# Tuning a nanobody against YbeY, one mutation at a time

The surface that this nanobody covered on its target, the Alphaproteobacterial endoribonuclease YbeY, combined a greasy helical patch with a cluster of positive charge. YbeY is a conserved bacterial enzyme linked to the maturation of ribosomal RNA. Every structure and every binding effect described here was computed, not measured.

Target sequence: MQAIPSSGEPNRQGDVSILLTDDATIARLNADHRGKSGPTNVLSFPAHESAQDWLGDIAIAHGVVMREADERSIAPRDHLIHLLIHGFLHLHGYDHIDDEDAERMEAIERRALARLDIADPYAVGGRMND

Starting nanobody: QVQLQESGGGLVQPGGSLRLSCSASGSTSNIIDLGWYRQALGKQRELVANIIVGIITSYIDSVKGRFTISRDNAKNMVYLQMNSLKPEDTAVYFCNAEKLDPFSPEGLDEYWGQGTQVTVSS

Modelled complex:
């Protein structure tokens, strides 16, 4: 499976830059950005307000993606696509801090994934922890 | 509102190539999914290829290795390069966009072009 090449540097795709990285790197970003320890699956870094044509950055940990996909018995590609959509929604100001916001964000994710024949990621696995 | 207009269809022999273009105009920010569908006579419309969040390309199995989707953000254009065309690729091809809309009941609005005919025949 090759959705996004791993290079150790961001790979710009249109208005978004993606860094596919390892557990150690994303753990540092998680600590620096959110003050939390350990690796996480996806982080979003919205652009400055002055960057008119730029949405921001998404970082994804390949190792976390593979382990989570295995634990949930889902295709790693499907999980990666979900995490990218999730991160993209964060760059557009969506969040899941309370139940109403989470339900709204999850509904968008479900609909976008359904067009790709990717199963509802929230049917069993519960809410994203980010 | 988003307006989509396709071009580049036509008649081509088997094994030939065509490049479809889709021009997007209007409010094009917040597009989450941009791609191509096709509908053959008497069949249901089916996804062919799309670009998810501007980054991940996806293709149905029957076109993998033959078709390439790409986009030019500066021109608000999306393209479908179709190589090694076969008679079963004959269809009307539609450009499609799905856009985030916080005022929509489902959070998403969908937009379609009017279609461009591709005919693969000897």
């Amino acid at each position: 499976m090759q959705a996004i090449p791993s290079s150790g540097e961001p790979n710009r795709q249109g208005d978004v830059s993606i860094l596919l990285t390892d557990d150690a790197t994303i753990a540092r970003l998680n600590a620096d950005h959110r003050g939390k320890s350990g690796p996480t699956n996806v982080l979003s870094f919205p652009a400055h307000e002055s960057a008119q044509d730029w949405l921001g950055d998404i970082a994804i940990a390949h190792g976390v993606v593979m382990r989570e996909a295995d634990e949930r018995s889902i295709a790693p590609r499907d999980h990666l696509i979900h995490l990218l959509i999730h991160g993209f929604l964060h760059l557009h100001g969506y969040d899941h801090i309370d139940d109403e916001d989470a339900e709204r964000m999850e509904a968008i994710e479900r609909r976008a994934l359904a067009r790709l024949d990717i199963a509802d990621p929230y049917a069993v696995g519960g809410r994203m922890n980010d | 509102q988003v307006q989509l207009q396709e071009s580049g269809g036509g008649l081509v022999q088997p094994g030939g190539s065509l490049r479809l273009s889709c021009s997007a105009s209007g409010s094009t920010s917040n597009i989450i999914d941009l791609g191509w569908y096709r509908q053959a006579l008497g069949k249901q419309r089916e996804l062919v290829a799309n670009i998810i969040v501007g980054i991940i390309t996806s293709y149905i199995d029957s076109v993998k290795g033959r078709f390439t989707i790409s986009r030019d953000n500066a021109k608000n254009m999306v393209y479908l390069q179709m190589n090694s065309l076969k008679p079963e690729d004959t269809a009307v091809y539609f450009c499609n966009a799905e856009k985030l809309d916080p005022f929509s009941p489902e959070g998403l609005d969908e937009y379609w072009g009017q279609g461009t005919q591709v005919t693969v025949s000897s």

Residues are numbered sequentially along each chain, not by an antibody scheme. On the target, I81, L84, I85, F88, L89, I108 and L116 formed the greasy patch, and R104, R111 and R115 supplied the charge. The binder's CDR2 lay over the patch with I52, V53 and I56. Its CDR3 placed L100 among F88, L89, H92 and I108, while E98 and E106 faced the arginines. In CDR1, D33 paired with R115.

Each mutant below was compared with the working design, meaning the best-ranked version at that point.

## V53I + P102K

The mutant V53I + P102K ranked better in the predictions and became the working design. V53, in CDR2, had touched the target's I85 and F88; I53 kept both and added L84. In CDR3, P102 had made a backbone hydrogen bond to R104, whereas K102 made only light contact with H92, Y94 and R104. Elsewhere, the binder's I56 gained L116 and E106 lost its salt bridge with R111. The larger greasy side chain at 53 probably suited the greasy patch, but the two mutations were made together, so the gain can't be assigned to either.

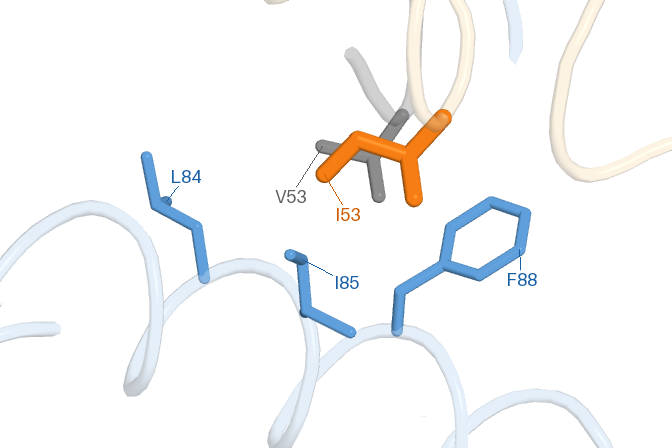
V53I beside the target's L84, I85 and F88, with the old side chain in gray, the new one in orange and the target in blue. These views use one predicted model apiece and draw its polar contacts as dashes; the text counts only contacts that most of the models share.

## E98D

The mutant E98D, a single change in CDR3, also ranked better by prediction, and it was carried forward. E98 had formed salt bridges with the target's R111 and R115 while lying against both. D98 has the same charge on a side chain one carbon shorter; it kept both salt bridges but not the broader contact. Around it, L47 reached R115, L100 reached F88, and the backbone of D101 bonded to Y94. A plausible inference is that the shorter acid kept the charge pairing while allowing its neighbors to settle better.

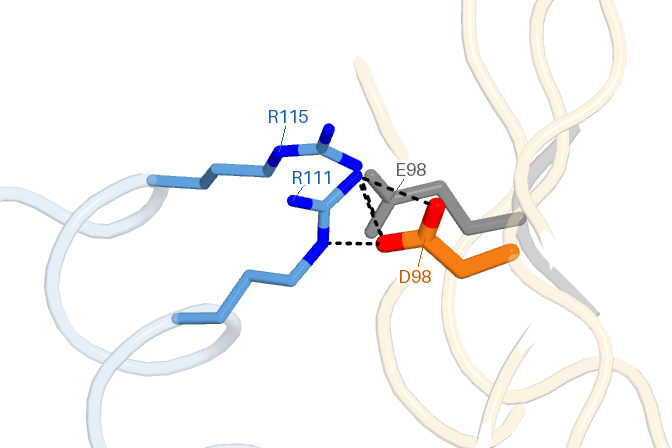
E98D beside the target's R111 and R115.

## L108V

The mutant L108V ranked about the same as the working design, which stayed in place. L108, near the end of CDR3, rested on the target's I108 and R111, and the smaller V108 did too. L100 lost its contact with F88, and the backbone of G107 lost its hydrogen bond to Y94. Both side chains are greasy, which probably explains why the exchange mattered so little.

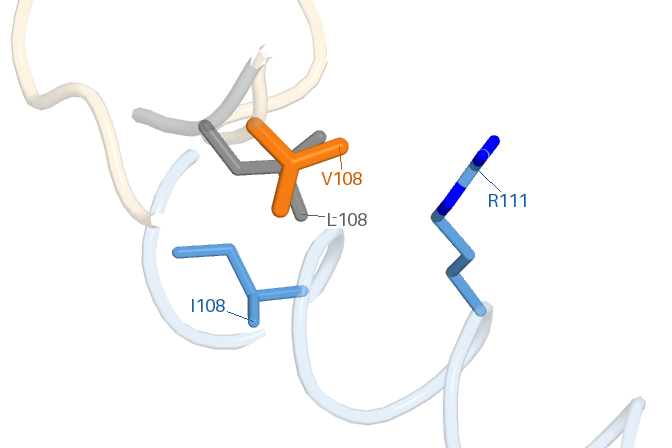
L108V beside the target's I108 and R111.

## I52L

The mutant I52L showed no clear change in predicted rank, so it was not adopted. In CDR2, I52 sat against the target's I85, A112 and L116, and L52 met the same three residues. The only loss was next door, where I53 no longer touched I85. Isoleucine and leucine are equally large and similarly greasy, so a near tie was unsurprising.

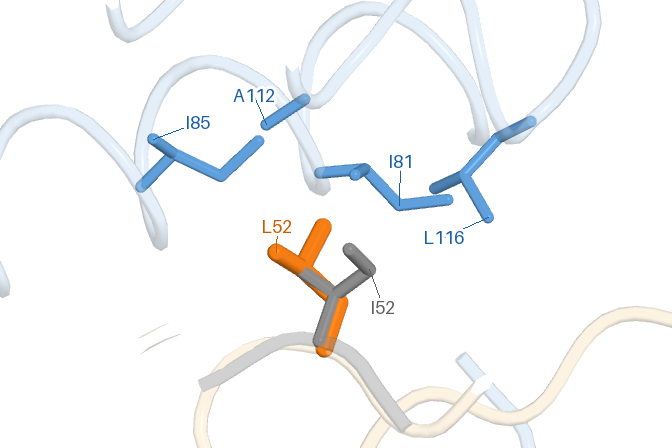
I52L beside the target's I81, I85, A112 and L116.

## L108F

The mutant L108F came out level with the working design in the computed ranking, and nothing was carried forward. F108 kept its contact with the target's R111 but lost I108, while the backbone of S104 gained a hydrogen bond to R104. That gain may have offset the loss. Position 108 had now accepted a smaller and a larger greasy side chain without a clear shift.

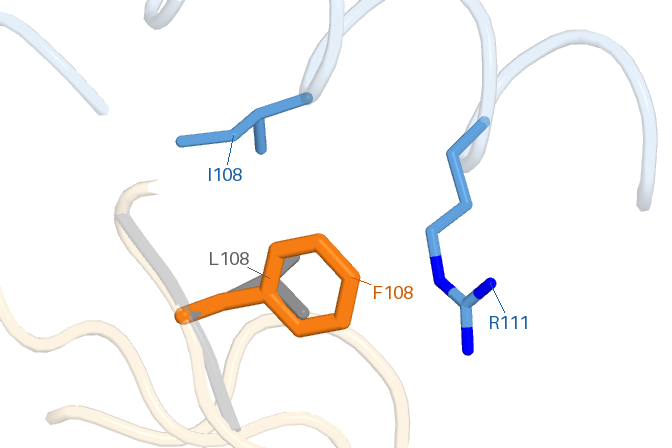
L108F beside the target's I108 and R111.

## D98S

The mutant D98S was predicted to rank worse, and the working design was kept. D98 had held salt bridges to both R111 and R115 of the target; S98 offered one hydrogen bond, to R115. Y37 also lost its hydrogen bond to R115, L100 its contact with F88, and D101 its backbone bond to Y94. Serine is polar but uncharged, so the likeliest reason is the loss of negative charge facing two arginines.

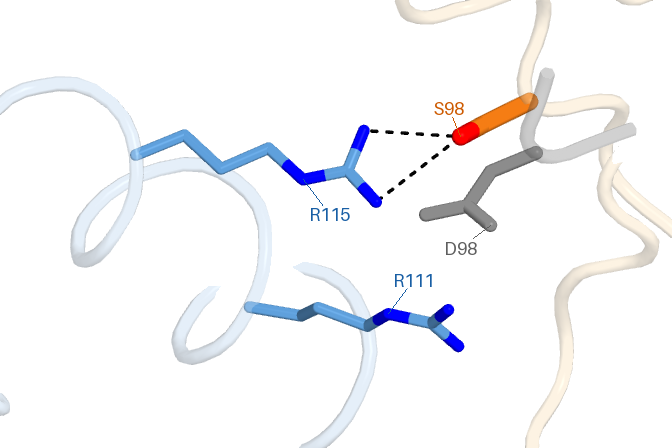
D98S beside the target's R111 and R115.

## S29L + E110Y

The mutant S29L + E110Y ranked about the same, leaving the working design unchanged. In CDR1, S29 had only brushed the target's H92, while L29 settled against D15, D53 and L55. At the far end of CDR3, E110 had formed salt bridges with R111 and R115; Y110 kept only an uncharged contact with R111. The binder's framework residues R71 and N73 both picked up D15, while L47 lost R115 and L108 lost R111. New contacts at one edge may have balanced lost charge pairing at the other, but the pair doesn't show what either mutation did alone.

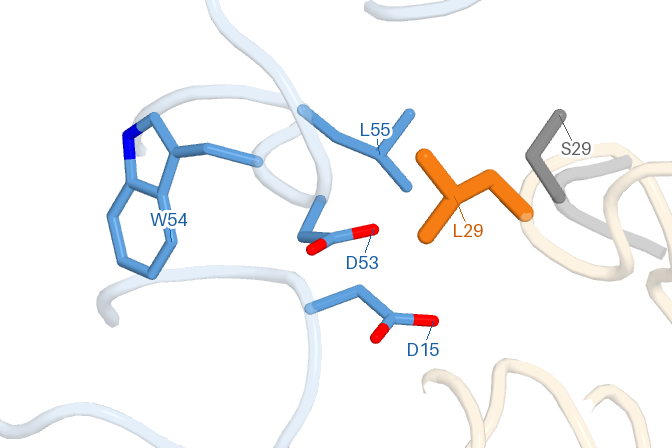
S29L beside the target's D15, D53, W54 and L55.

## N50D + D101I

The mutant N50D + D101I ranked worse in the predictions and was dropped. N50, in CDR2, had made slight contact with the target's R115 and L116, and D50 did no more. In CDR3, the backbone of D101 had bonded to Y94, and I101 lost that bond. L100 also lost F88, though the same loss had accompanied an even result in L108V. The missing backbone bond may have contributed, but the contacts don't settle which mutation was responsible.

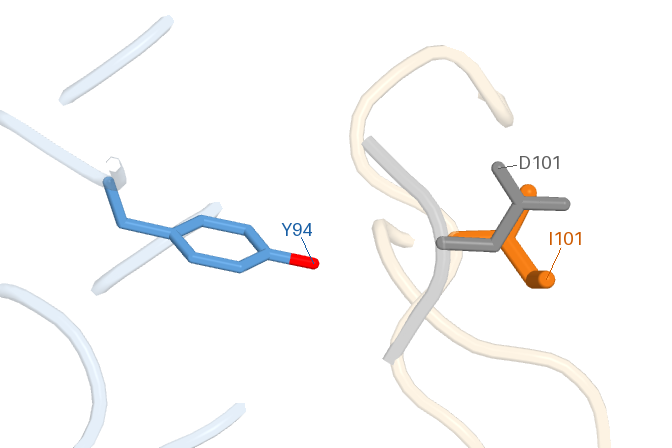
D101I beside the target's Y94.

## S58A + L100F

The mutant S58A + L100F ranked far worse by prediction, so the working design stood. In CDR2, A58 actually gained contact with the target's L116, and neighboring T57 gained a hydrogen bond to the backbone of M1. In CDR3, L100 had touched F88, L89, H92, Y94 and I108; F100 kept all but I108. The binder's N30 lost contact with H92, I32 lost F88, and G107 lost its backbone bond to Y94. The bulkier ring may have fitted this spot poorly, although S58A came with it and can't be ruled out as a contributor.

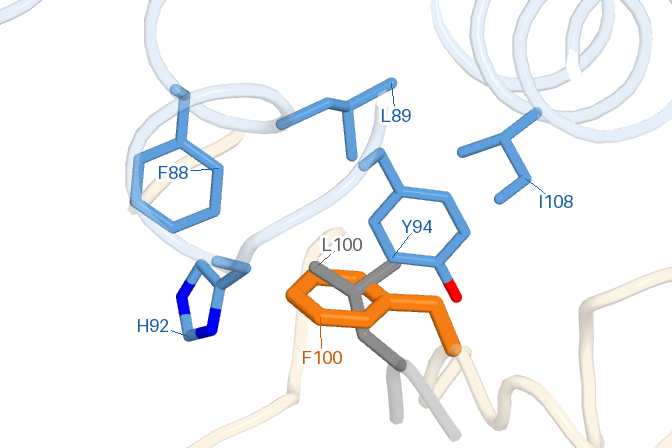
L100F beside the target's F88, L89, H92, Y94 and I108.

## I52V + K102P

The mutant I52V + K102P ranked about the same, and the working design remained. V52 kept the target's I85 and L116 but gave up A112. K102 had used its side chain to bond to the backbone of G93 and its own backbone to bond to Y94. P102 lost both bonds, kept its contact with Y94, and made a backbone hydrogen bond to R104 instead. D33 also lost some contact with R115. One backbone bond may have stood in for the others, though the paired mutations could also have masked opposing effects.

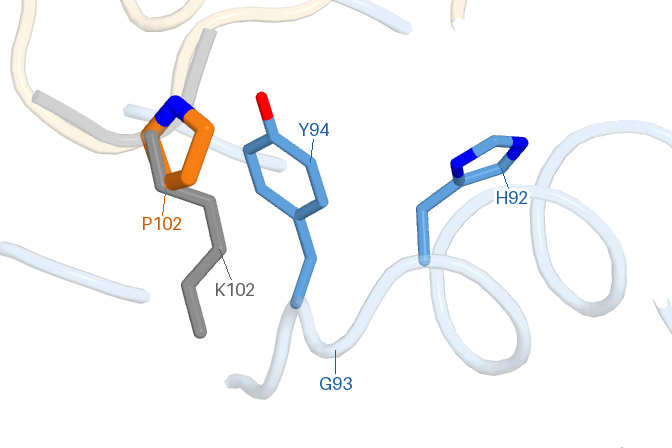
K102P beside the target's H92, G93 and Y94.

## I52Y

The mutant I52Y ranked worse in the computed comparison and was not kept. Y52 still lay against the target's I85 and A112 but lost L116, which S58 now touched. Nearby, I53 lost L84 and I85, and D33 lost contact with R115. Since leucine had made no clear difference here, the likely problem was tyrosine's bulk, its polar hydroxyl, or both, on a greasy patch.

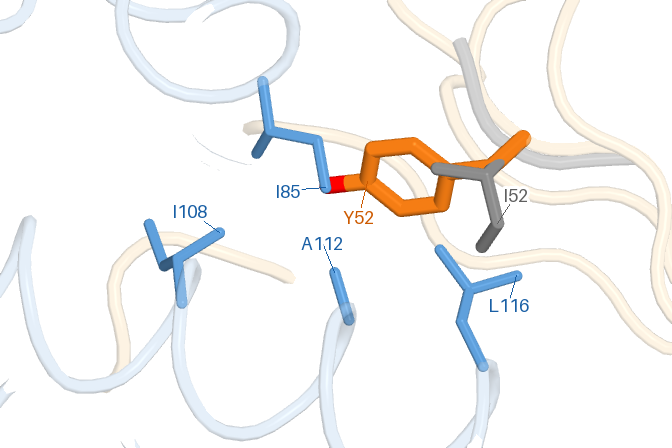
I52Y beside the target's I85, I108, A112 and L116.

## L100Y

The mutant L100Y, a lone mutation in CDR3, fell far below the working design in predicted rank. Y100 kept the target's H92 and Y94 but lost F88, L89 and I108, the greasiest of L100's partners. The backbones of D101 and K102 also lost their bonds to Y94. Tyrosine is larger and more polar than leucine, a poor match for greasy neighbors, which probably accounts for much of the drop.

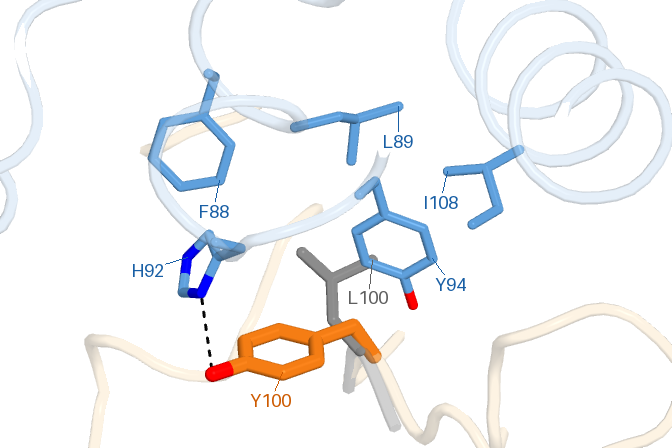
L100Y beside the target's F88, L89, H92, Y94 and I108.

## D98G

The mutant D98G ranked far worse, again by prediction, and went no further. Glycine has no side chain to offer, so both salt bridges, to the target's R111 and R115, disappeared and no lasting contact replaced them. L100 lost F88, and K102 lost its backbone bond to Y94. The simplest inference is that the arginines missed their acidic partner.

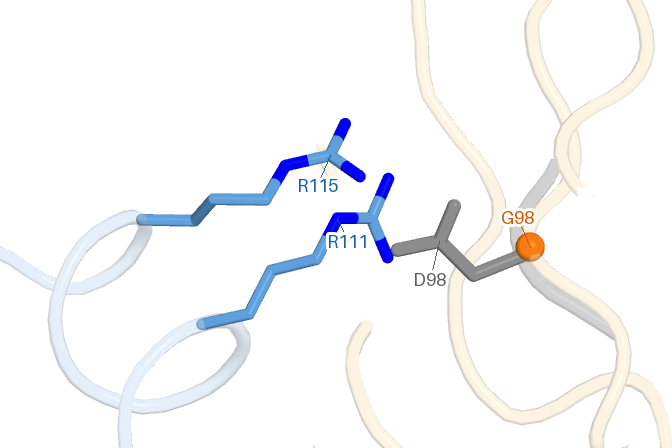
D98G beside the target's R111 and R115.

## D33N + D101M

The mutant D33N + D101M was predicted to rank about the same, so the working design held. In CDR1, N33 lost D33's salt bridge with the target's R115 but still lay against it and added A112. M101 kept the backbone bond to Y94. Among the neighbors, Y37 lost its bond to R115, I52 exchanged A112 for R115, and L100 lost F88. D98 still faced the arginines, which may be why losing the charge at 33 cost so little, if the partner mutation wasn't hiding a cost.

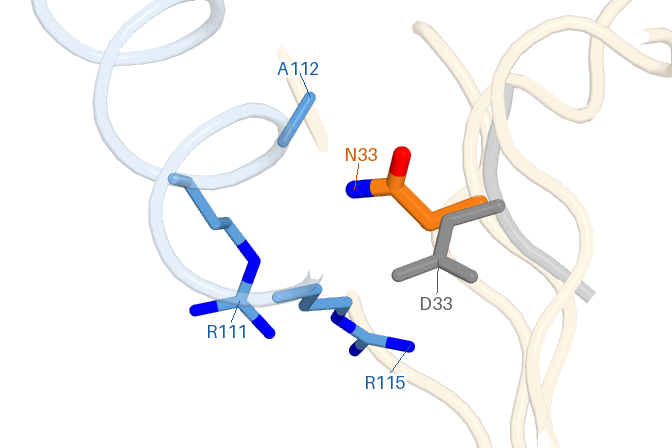
D33N beside the target's R111, A112 and R115.

## P105Y + L108K

The mutant P105Y + L108K ranked worse in the predictions, and the working design was retained. Both positions lie in CDR3. P105 had made a backbone bond to the target's R104; Y105 instead contacted and hydrogen-bonded E103. K108 lost I108 and brought a positive charge close to R111. Y37 and L47 both lost R115, and L100 lost F88. Repulsion between like charges is a reasonable suspect, but P105Y may have shared in the effect.

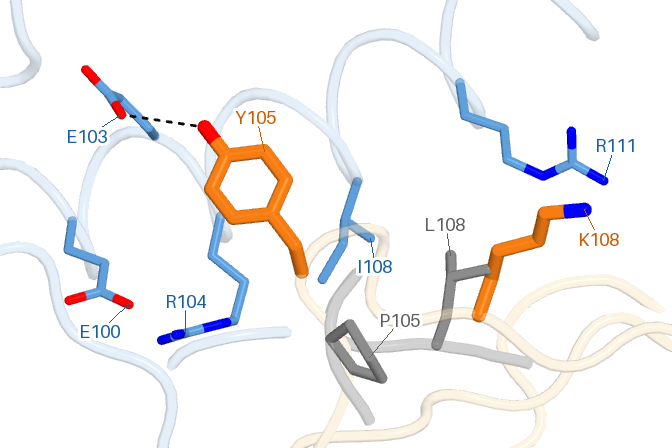
P105Y and L108K beside the target's E100, E103, R104, I108 and R111.

## The final design

The best design overall carried V53I, P102K and E98D, and was predicted to rank far better than the starting nanobody.

Final nanobody: QVQLQESGGGLVQPGGSLRLSCSASGSTSNIIDLGWYRQALGKQRELVANIIIGIITSYIDSVKGRFTISRDNAKNMVYLQMNSLKPEDTAVYFCNADKLDKFSPEGLDEYWGQGTQVTVSS

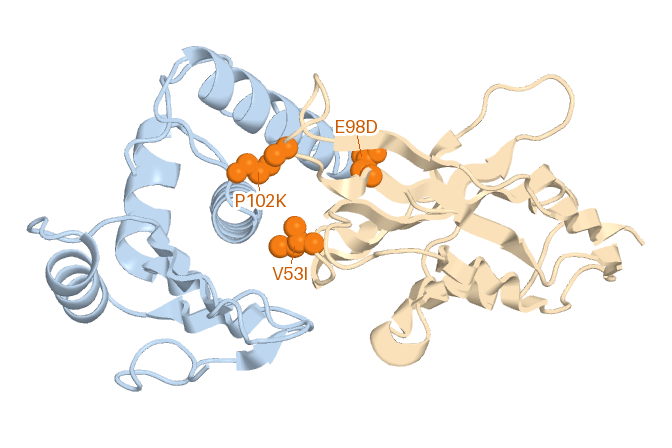
The whole complex, with the target in pale blue, the binder in pale orange and the side chains that differ from the start as orange spheres.

## What this target wants from a binder

The predictions favored a short acid at 98, facing the target's R111 and R115: aspartate ranked above glutamate, serine fell behind, and glycine fell further. They also favored leucine at 100, among F88, L89 and I108. Tyrosine there was strongly disfavored on its own, and phenylalanine was too, though only alongside S58A.

In CDR2, position 52 called for a mid-sized greasy side chain. Leucine matched isoleucine, valine did so alongside K102P, and tyrosine ranked worse. Isoleucine at 53 was part of a better-ranked pair, so its own share is unknown, as is that of K102.

Position 108 was forgiving of greasy side chains, with leucine, valine and phenylalanine level. Lysine there belonged to a worse-ranked pair, a caution against placing positive charge beside the arginines. Acids at 33 and 110 looked less critical than the one at 98, but each was replaced only in combination with another mutation.

Overall, the predictions favored compact greasy side chains over the helical patch and a well-placed negative charge over the arginines, and disfavored bulky aromatics at 52 and 100.